# Mutating a minibinder against a Microvirga antitoxin domain protein

The target is the antitoxin Xre/MbcA/ParS-like toxin-binding domain-containing protein from Microvirga.

Target sequence: MPLNGSDREFTPYTAEKVDPLVDQAITHLERQIEQLRSLKGATPEIAMVIGKAHEIFGDLGALWLVRQNQVLQARPLDLIAQGKTDQVLQLLGQIEYGVYV

Starting binder: GKSKEGYTSYKLEADGMVAILKYNKETGKYSLYFFSEEIPNFEFLGVADSKEEFKKSIRKLLSELREIAKQSPDVDISSLEKFFEEYLSQ

Every structure and outcome here is a computer prediction, and none has been checked by experiment.

## The binder's helix, strands and loops

Problem: What does E85L do in the binder's second helix? The parent, here the starting binder, has no reliable placement on the target, so E85 has no assignable contacts.

Solution: The mutation is predicted to be neutral, and the parent stays. Trading a charge for a hydrophobic side chain leaves the placement unresolved.

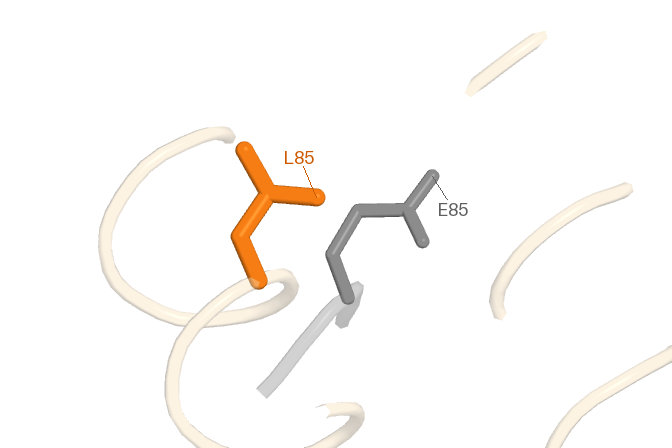
E85L, with no target residue near enough to draw; close-ups show the old side chain in gray, the new in orange and target residues in blue. Throughout, dashed lines are the polar contacts of just the one model drawn; the discussion ignores those that don't recur across predictions.

Problem: What follows from K22R in the binder's third strand, where the lysine has no established partner?

Solution: No real change is predicted, and the mutation is not kept. Arginine preserves the positive charge, and the binder still lacks a definite position.

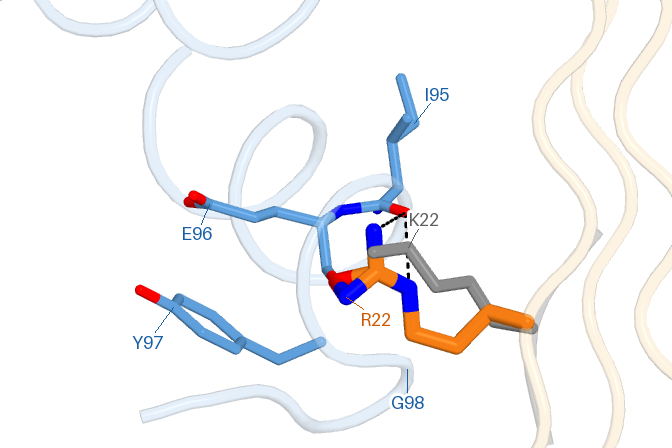
K22R beside target residues I95, E96, Y97 and G98.

Problem: How do F35H in the fourth strand and E43V in a loop fare together? Neither old residue has dependable contacts.

Solution: The pair brings a predicted loss and is dropped. It removes a hydrophobic ring and a negative charge, but with the placement still uncertain, no contact explains the result.

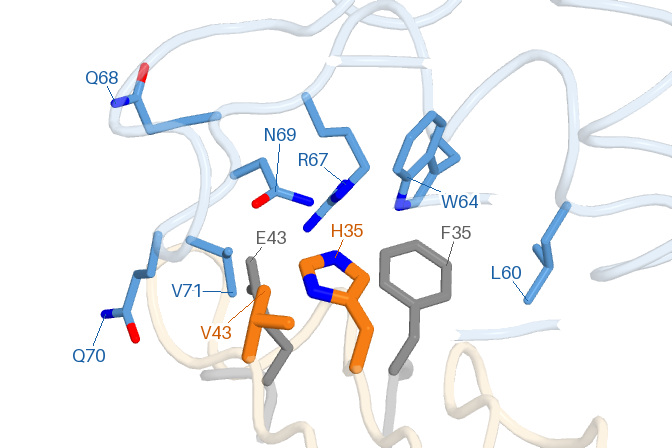
F35H and E43V with target residues including L60, W64, R67 and N69.

Problem: What about E26K in a binder loop with S79E in the second helix, both at positions without known partners?

Solution: The design is predicted to match the parent, which stays. Rearranging these charges does not settle the binder on the target.

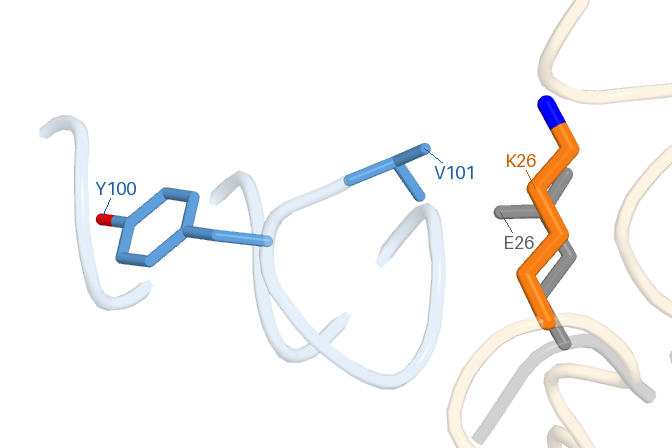
E26K near target residues Y100 and V101.

Problem: Does reversing a binder loop charge with E37K matter? The glutamate's contacts are undefined in the parent.

Solution: The reversal is predicted to be harmless but is not carried forward. The complex remains too uncertain to interpret.

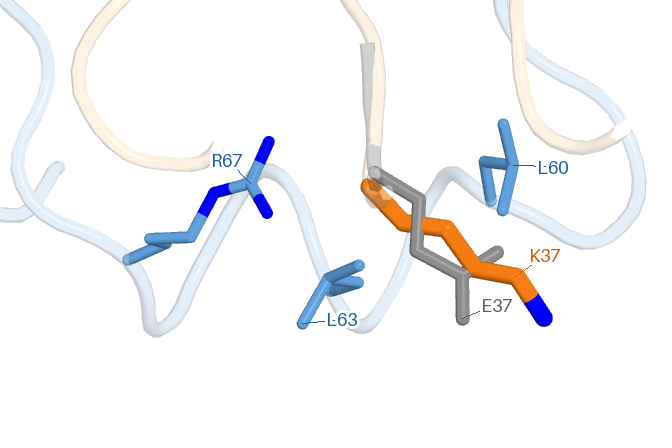
E37K with target residues L60, L63 and R67.

Problem: What happens when S31R in the fourth strand accompanies the loop mutation E43S? Neither old side chain can be reliably placed against the target.

Solution: Together they are predicted to be harmful, so the parent stays. No trustworthy pose emerges. Both designs that replace binder E43 do worse, but each has a second mutation that could be responsible.

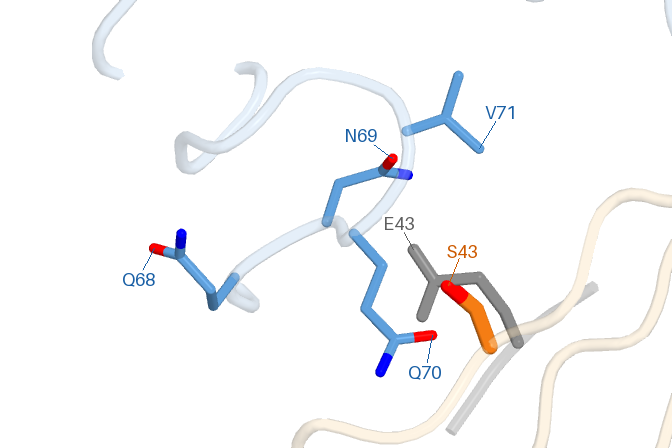
E43S near target residues Q68, N69, Q70 and V71.

Problem: What does S36A do in the fourth strand, where the serine has no defined target contact?

Solution: It gives a predicted gain and becomes the parent. The binder now takes a clear position, with a backbone hydrogen bond from its A36 to target R67. Since that bond needs no particular side chain, removing the hydroxyl may act indirectly, perhaps by improving the binder's local packing.

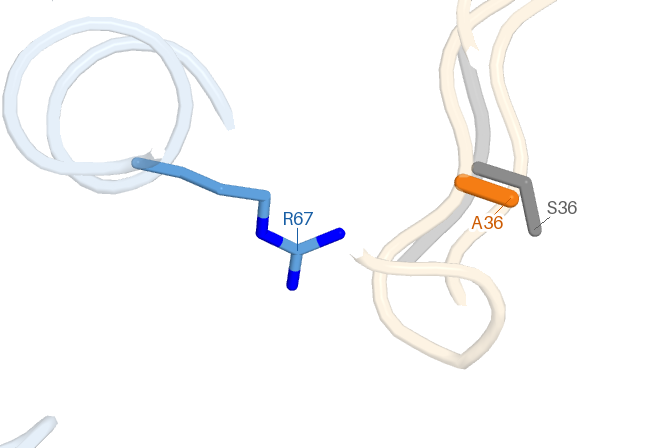
S36A beside target residue R67.

## Around target E96 and L60

Problem: How does K22R combine with F35I? Binder K22 rests against target E96 and hydrogen-bonds to its backbone, while binder F35 lies against target L60, L63, W64 and R67.

Solution: A predicted loss results, and the pair is discarded. The binder's placement becomes uncertain again. Isoleucine may cover this largely hydrophobic patch less well than a ring. K22R was neutral earlier, but in a parent with no settled pose, so the blame cannot be assigned.

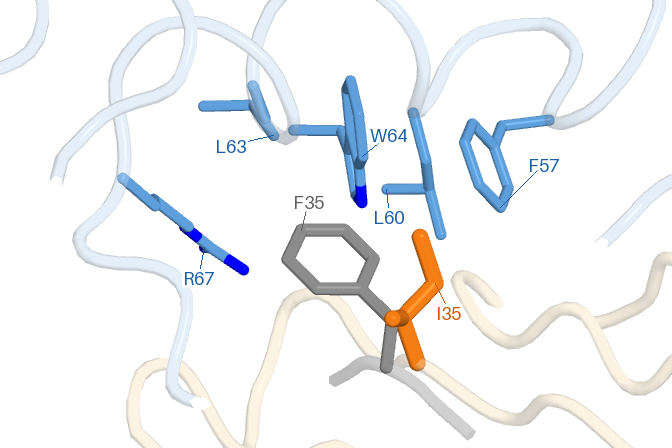
F35I among target residues F57, L60, L63, W64 and R67.

Problem: What if K22V alone replaces that third-strand lysine, which contacts target E96?

Solution: The mutation is predicted to be helpful and joins the parent. Binder V22 sits against target Y97 and G98, and elsewhere binder E43 gains a hydrogen bond to target N69. A compact, strand-favoring hydrophobic residue probably suits this spot better than a flexible charged one, even at the cost of the bond to target E96.

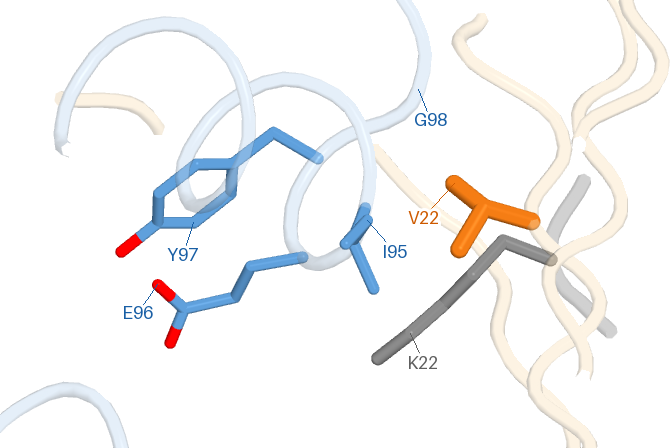
K22V with target residues I95, E96, Y97 and G98.

Problem: What comes of G16A, at a binder loop glycine that only grazes target L60?

Solution: Neither gain nor loss is predicted, so glycine stays. Alanine makes the same marginal contact, suggesting that its methyl group adds little buried surface.

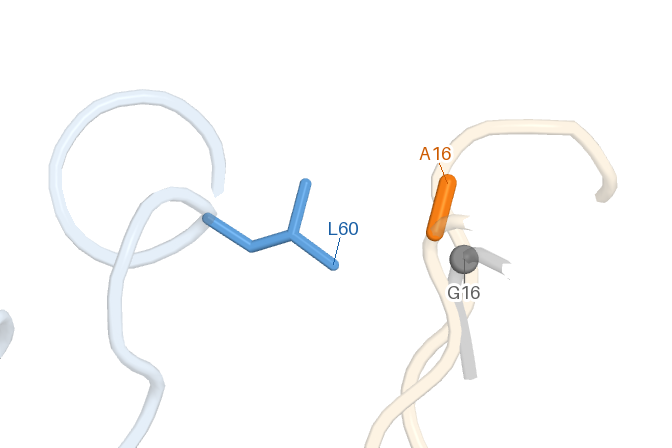
G16A near target residue L60.

## The sheet facing target I56 and F57

Problem: How does K11Y fare in the second strand? Binder K11 donates a hydrogen bond to the backbone of target I56.

Solution: The predicted loss is large, and lysine is retained. With tyrosine, the binder has no dependable placement. Lysine's flexible, positive tip probably reaches a backbone carbonyl at the end of the target helix in a way that a rigid ring cannot.

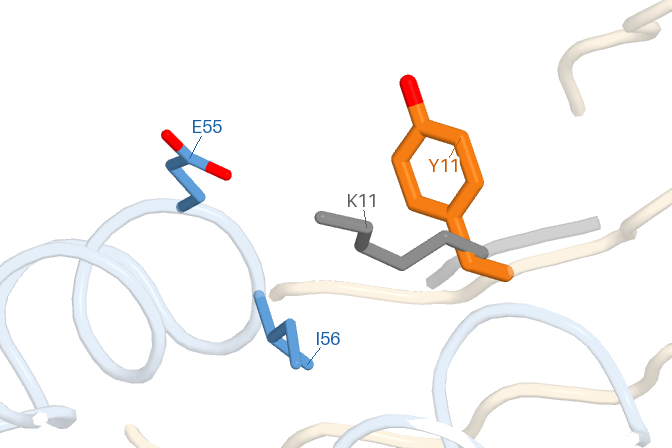
K11Y beside target residues E55 and I56.

Problem: What does Y33M do in the fourth strand? Binder Y33 nestles against target F57 and I95 and hydrogen-bonds to target W64 and N69.

Solution: It is predicted to be very harmful and is dropped. The complex is no longer well defined. Methionine is hydrophobic but has neither ring nor hydroxyl, so it likely cannot reproduce tyrosine's mix of packing and polar bonds.

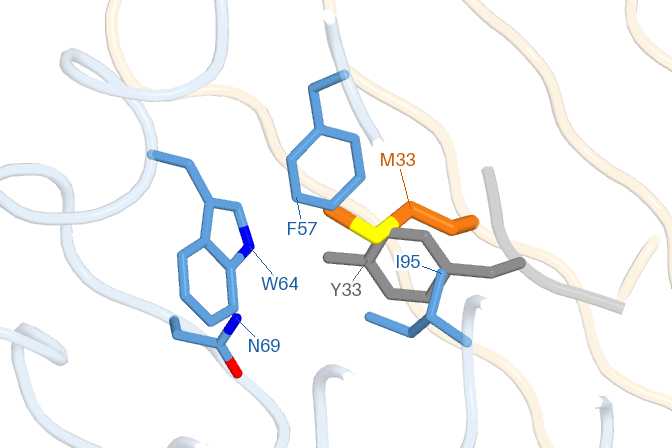
Y33M among target residues F57, W64, N69 and I95.

Problem: What is the effect of V18H, at a third-strand valine that leans on target F57?

Solution: This design shows a large predicted loss, and the parent stands. Binder H18 still contacts target F57 and adds a hydrogen bond to its backbone, while the bond from binder E43 to target N69 disappears. Fitting a larger, polar ring into a hydrophobic spot may cost more than the new bond repays.

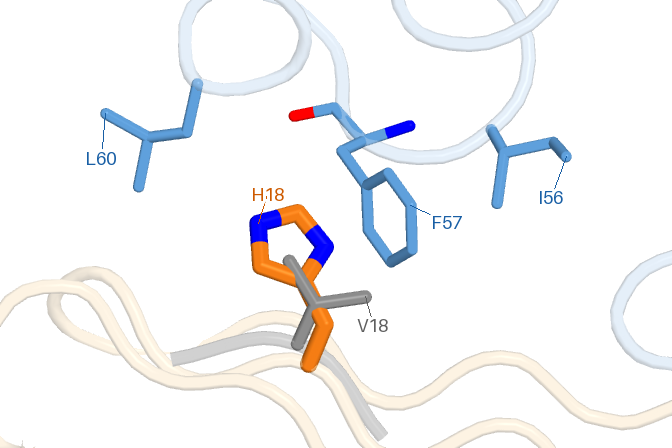
V18H with target residues I56, F57 and L60.

## Around target W64 and R67

Problem: What happens with P40A, at a binder loop proline that just brushes target R67?

Solution: A loss is predicted, so proline stays. Alanine has no consistent target contact. Binder S31, L45 and V47 gain packing against target Y100, but binder E37 loses its backbone bond to target R67, and binder E43 its packing against target N69. Proline's rigidity may hold the loop in position for those contacts.

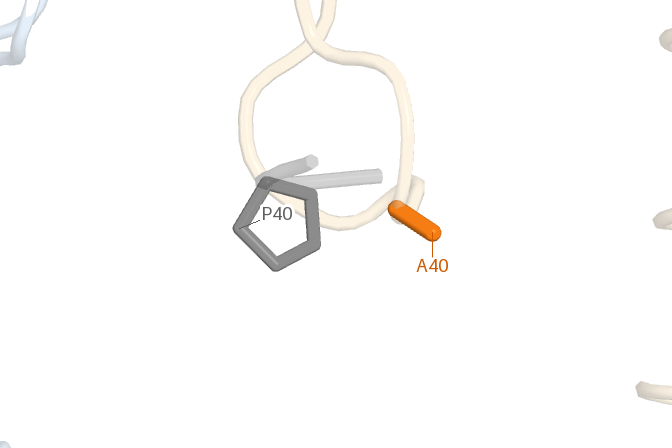
P40A, with the old binder overlaid on the new pose and no target residue near enough to draw.

Problem: How does Y33K fare, given the binder tyrosine's contacts with target F57, W64, N69 and I95?

Solution: Lysine is predicted to be very harmful and is not kept. The binder loses its defined position, as with methionine. Burying a charge is probably costly, but the shared result points to the missing tyrosine itself.

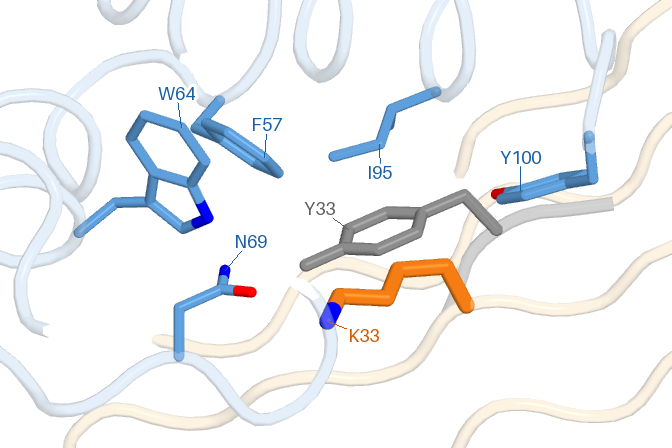
Y33K with target residues F57, W64, N69, I95 and Y100.

Problem: What does shortening a loop side chain with E37D do? Binder E37 lies against target L60 and L63 and makes a backbone hydrogen bond to target R67.

Solution: The mutation is predicted to be harmless, with no gain, and the parent stays. Aspartate keeps the target L63 contact and the backbone bond but no longer reaches target L60. That extra reach appears dispensable.

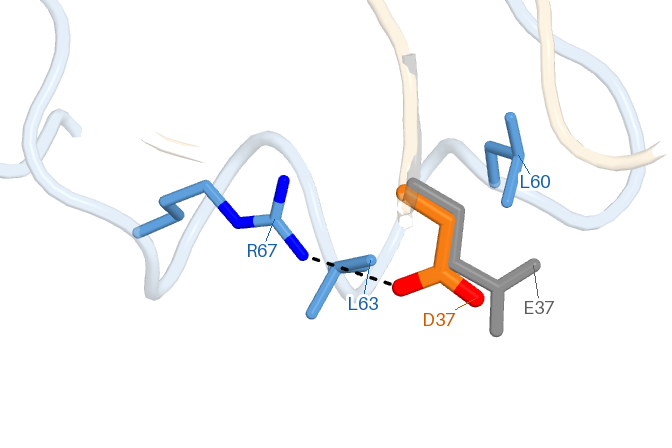
E37D beside target residues L60, L63 and R67.

## The target's C-terminal tail and F57

Problem: What follows from S31T in the fourth strand, where the serine hydrogen-bonds to target Q94?

Solution: A predicted gain makes this design the parent. Threonine only skims target Q94, G98 and V99. Nearby, however, binder N24 and T27 gain packing against target Y100, and T27 bonds to the backbone of target V99. Threonine's preference for strands may steady the hairpin that meets the tail.

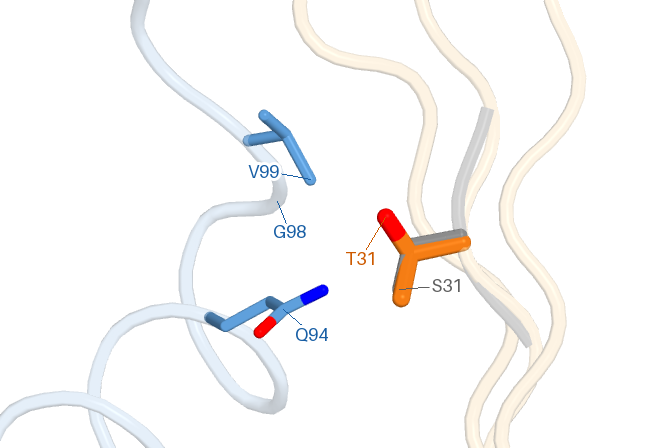
S31T near target residues Q94, G98 and V99.

Problem: How do E13L and T27S fare together? Binder E13, in the second strand, lightly touches target I56, F57 and G58. Binder T27, in a loop, contacts target V99, Y100 and V101 and bonds to the V99 backbone.

Solution: The pair is predicted to be helpful and is kept. Binder L13 packs against target F57, while binder S27 retains the backbone bond and the target Y100 contact. Binder N24, F35 and P40 gain packing with target V99, F57 and R67, respectively. Binder Y33 loses its bond to target N69, and binder F35 its contacts with target L63 and R67. Leucine plausibly suits an aromatic neighbor better than glutamate does, but neither mutation is tested alone.

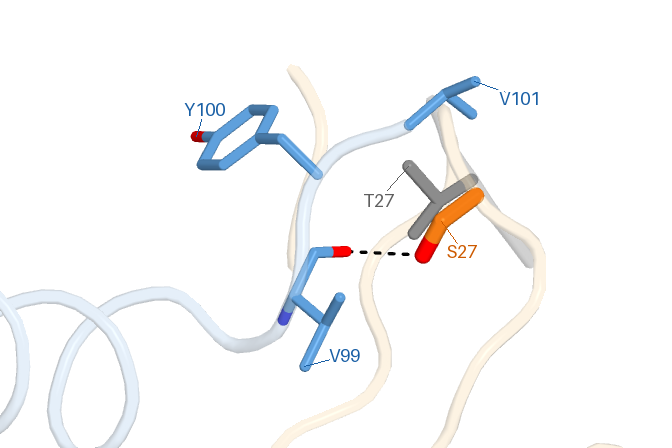
T27S with target residues V99, Y100 and V101.

## The whole interface

The best design carries E13L, K22V, T27S, S31T and S36A. It shows a large predicted gain over the start and has a confidently modelled interface.

Final binder: GKSKEGYTSYKLLADGMVAILVYNKESGKYTLYFFAEEIPNFEFLGVADSKEEFKKSIRKLLSELREIAKQSPDVDISSLEKFFEEYLSQ

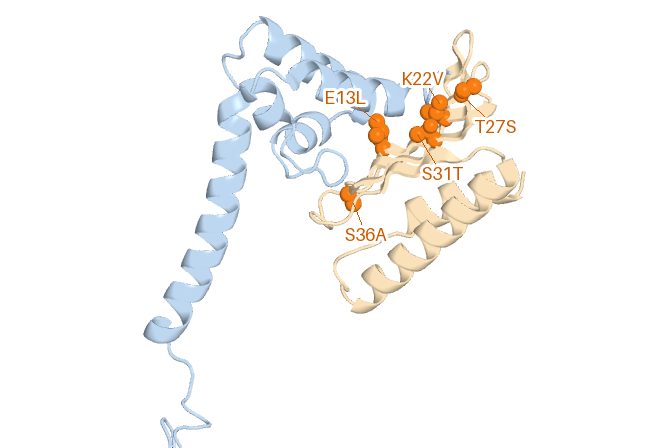
The final complex, with the target in pale blue, the binder in pale orange and side chains that differ from the start as orange spheres.

The predictions favor a binder sheet that covers target F57, L60, W64 and I95 with hydrophobic side chains, here binder L13, V18, I20, Y33 and F35. Binder position 33 favors tyrosine, which both packs and hydrogen-bonds to target W64. Compact nonpolar residues suit binder position 18 and, against target Y97 and G98, position 22.

Around that core, the modelled interface uses polar contacts. Binder K11 bonds to the backbones of target E55 and I56, binder A36 and E37 make backbone bonds to target R67, and binder E43 engages target N69 and Q70. Proline is favored over alanine at binder position 40, and either acidic residue serves at 37. Binder N24 and S27 hold the backbone of the target's tail, with threonine favored nearby at 31.

The predictions argue against tyrosine at binder position 11, histidine at 18, and methionine or lysine at 33. Replacing binder F35 or E43 also looks risky, though that evidence comes only from paired mutations. Overall, they favor side chains that fit the hydrophobic surface over those that merely add a hydrogen bond.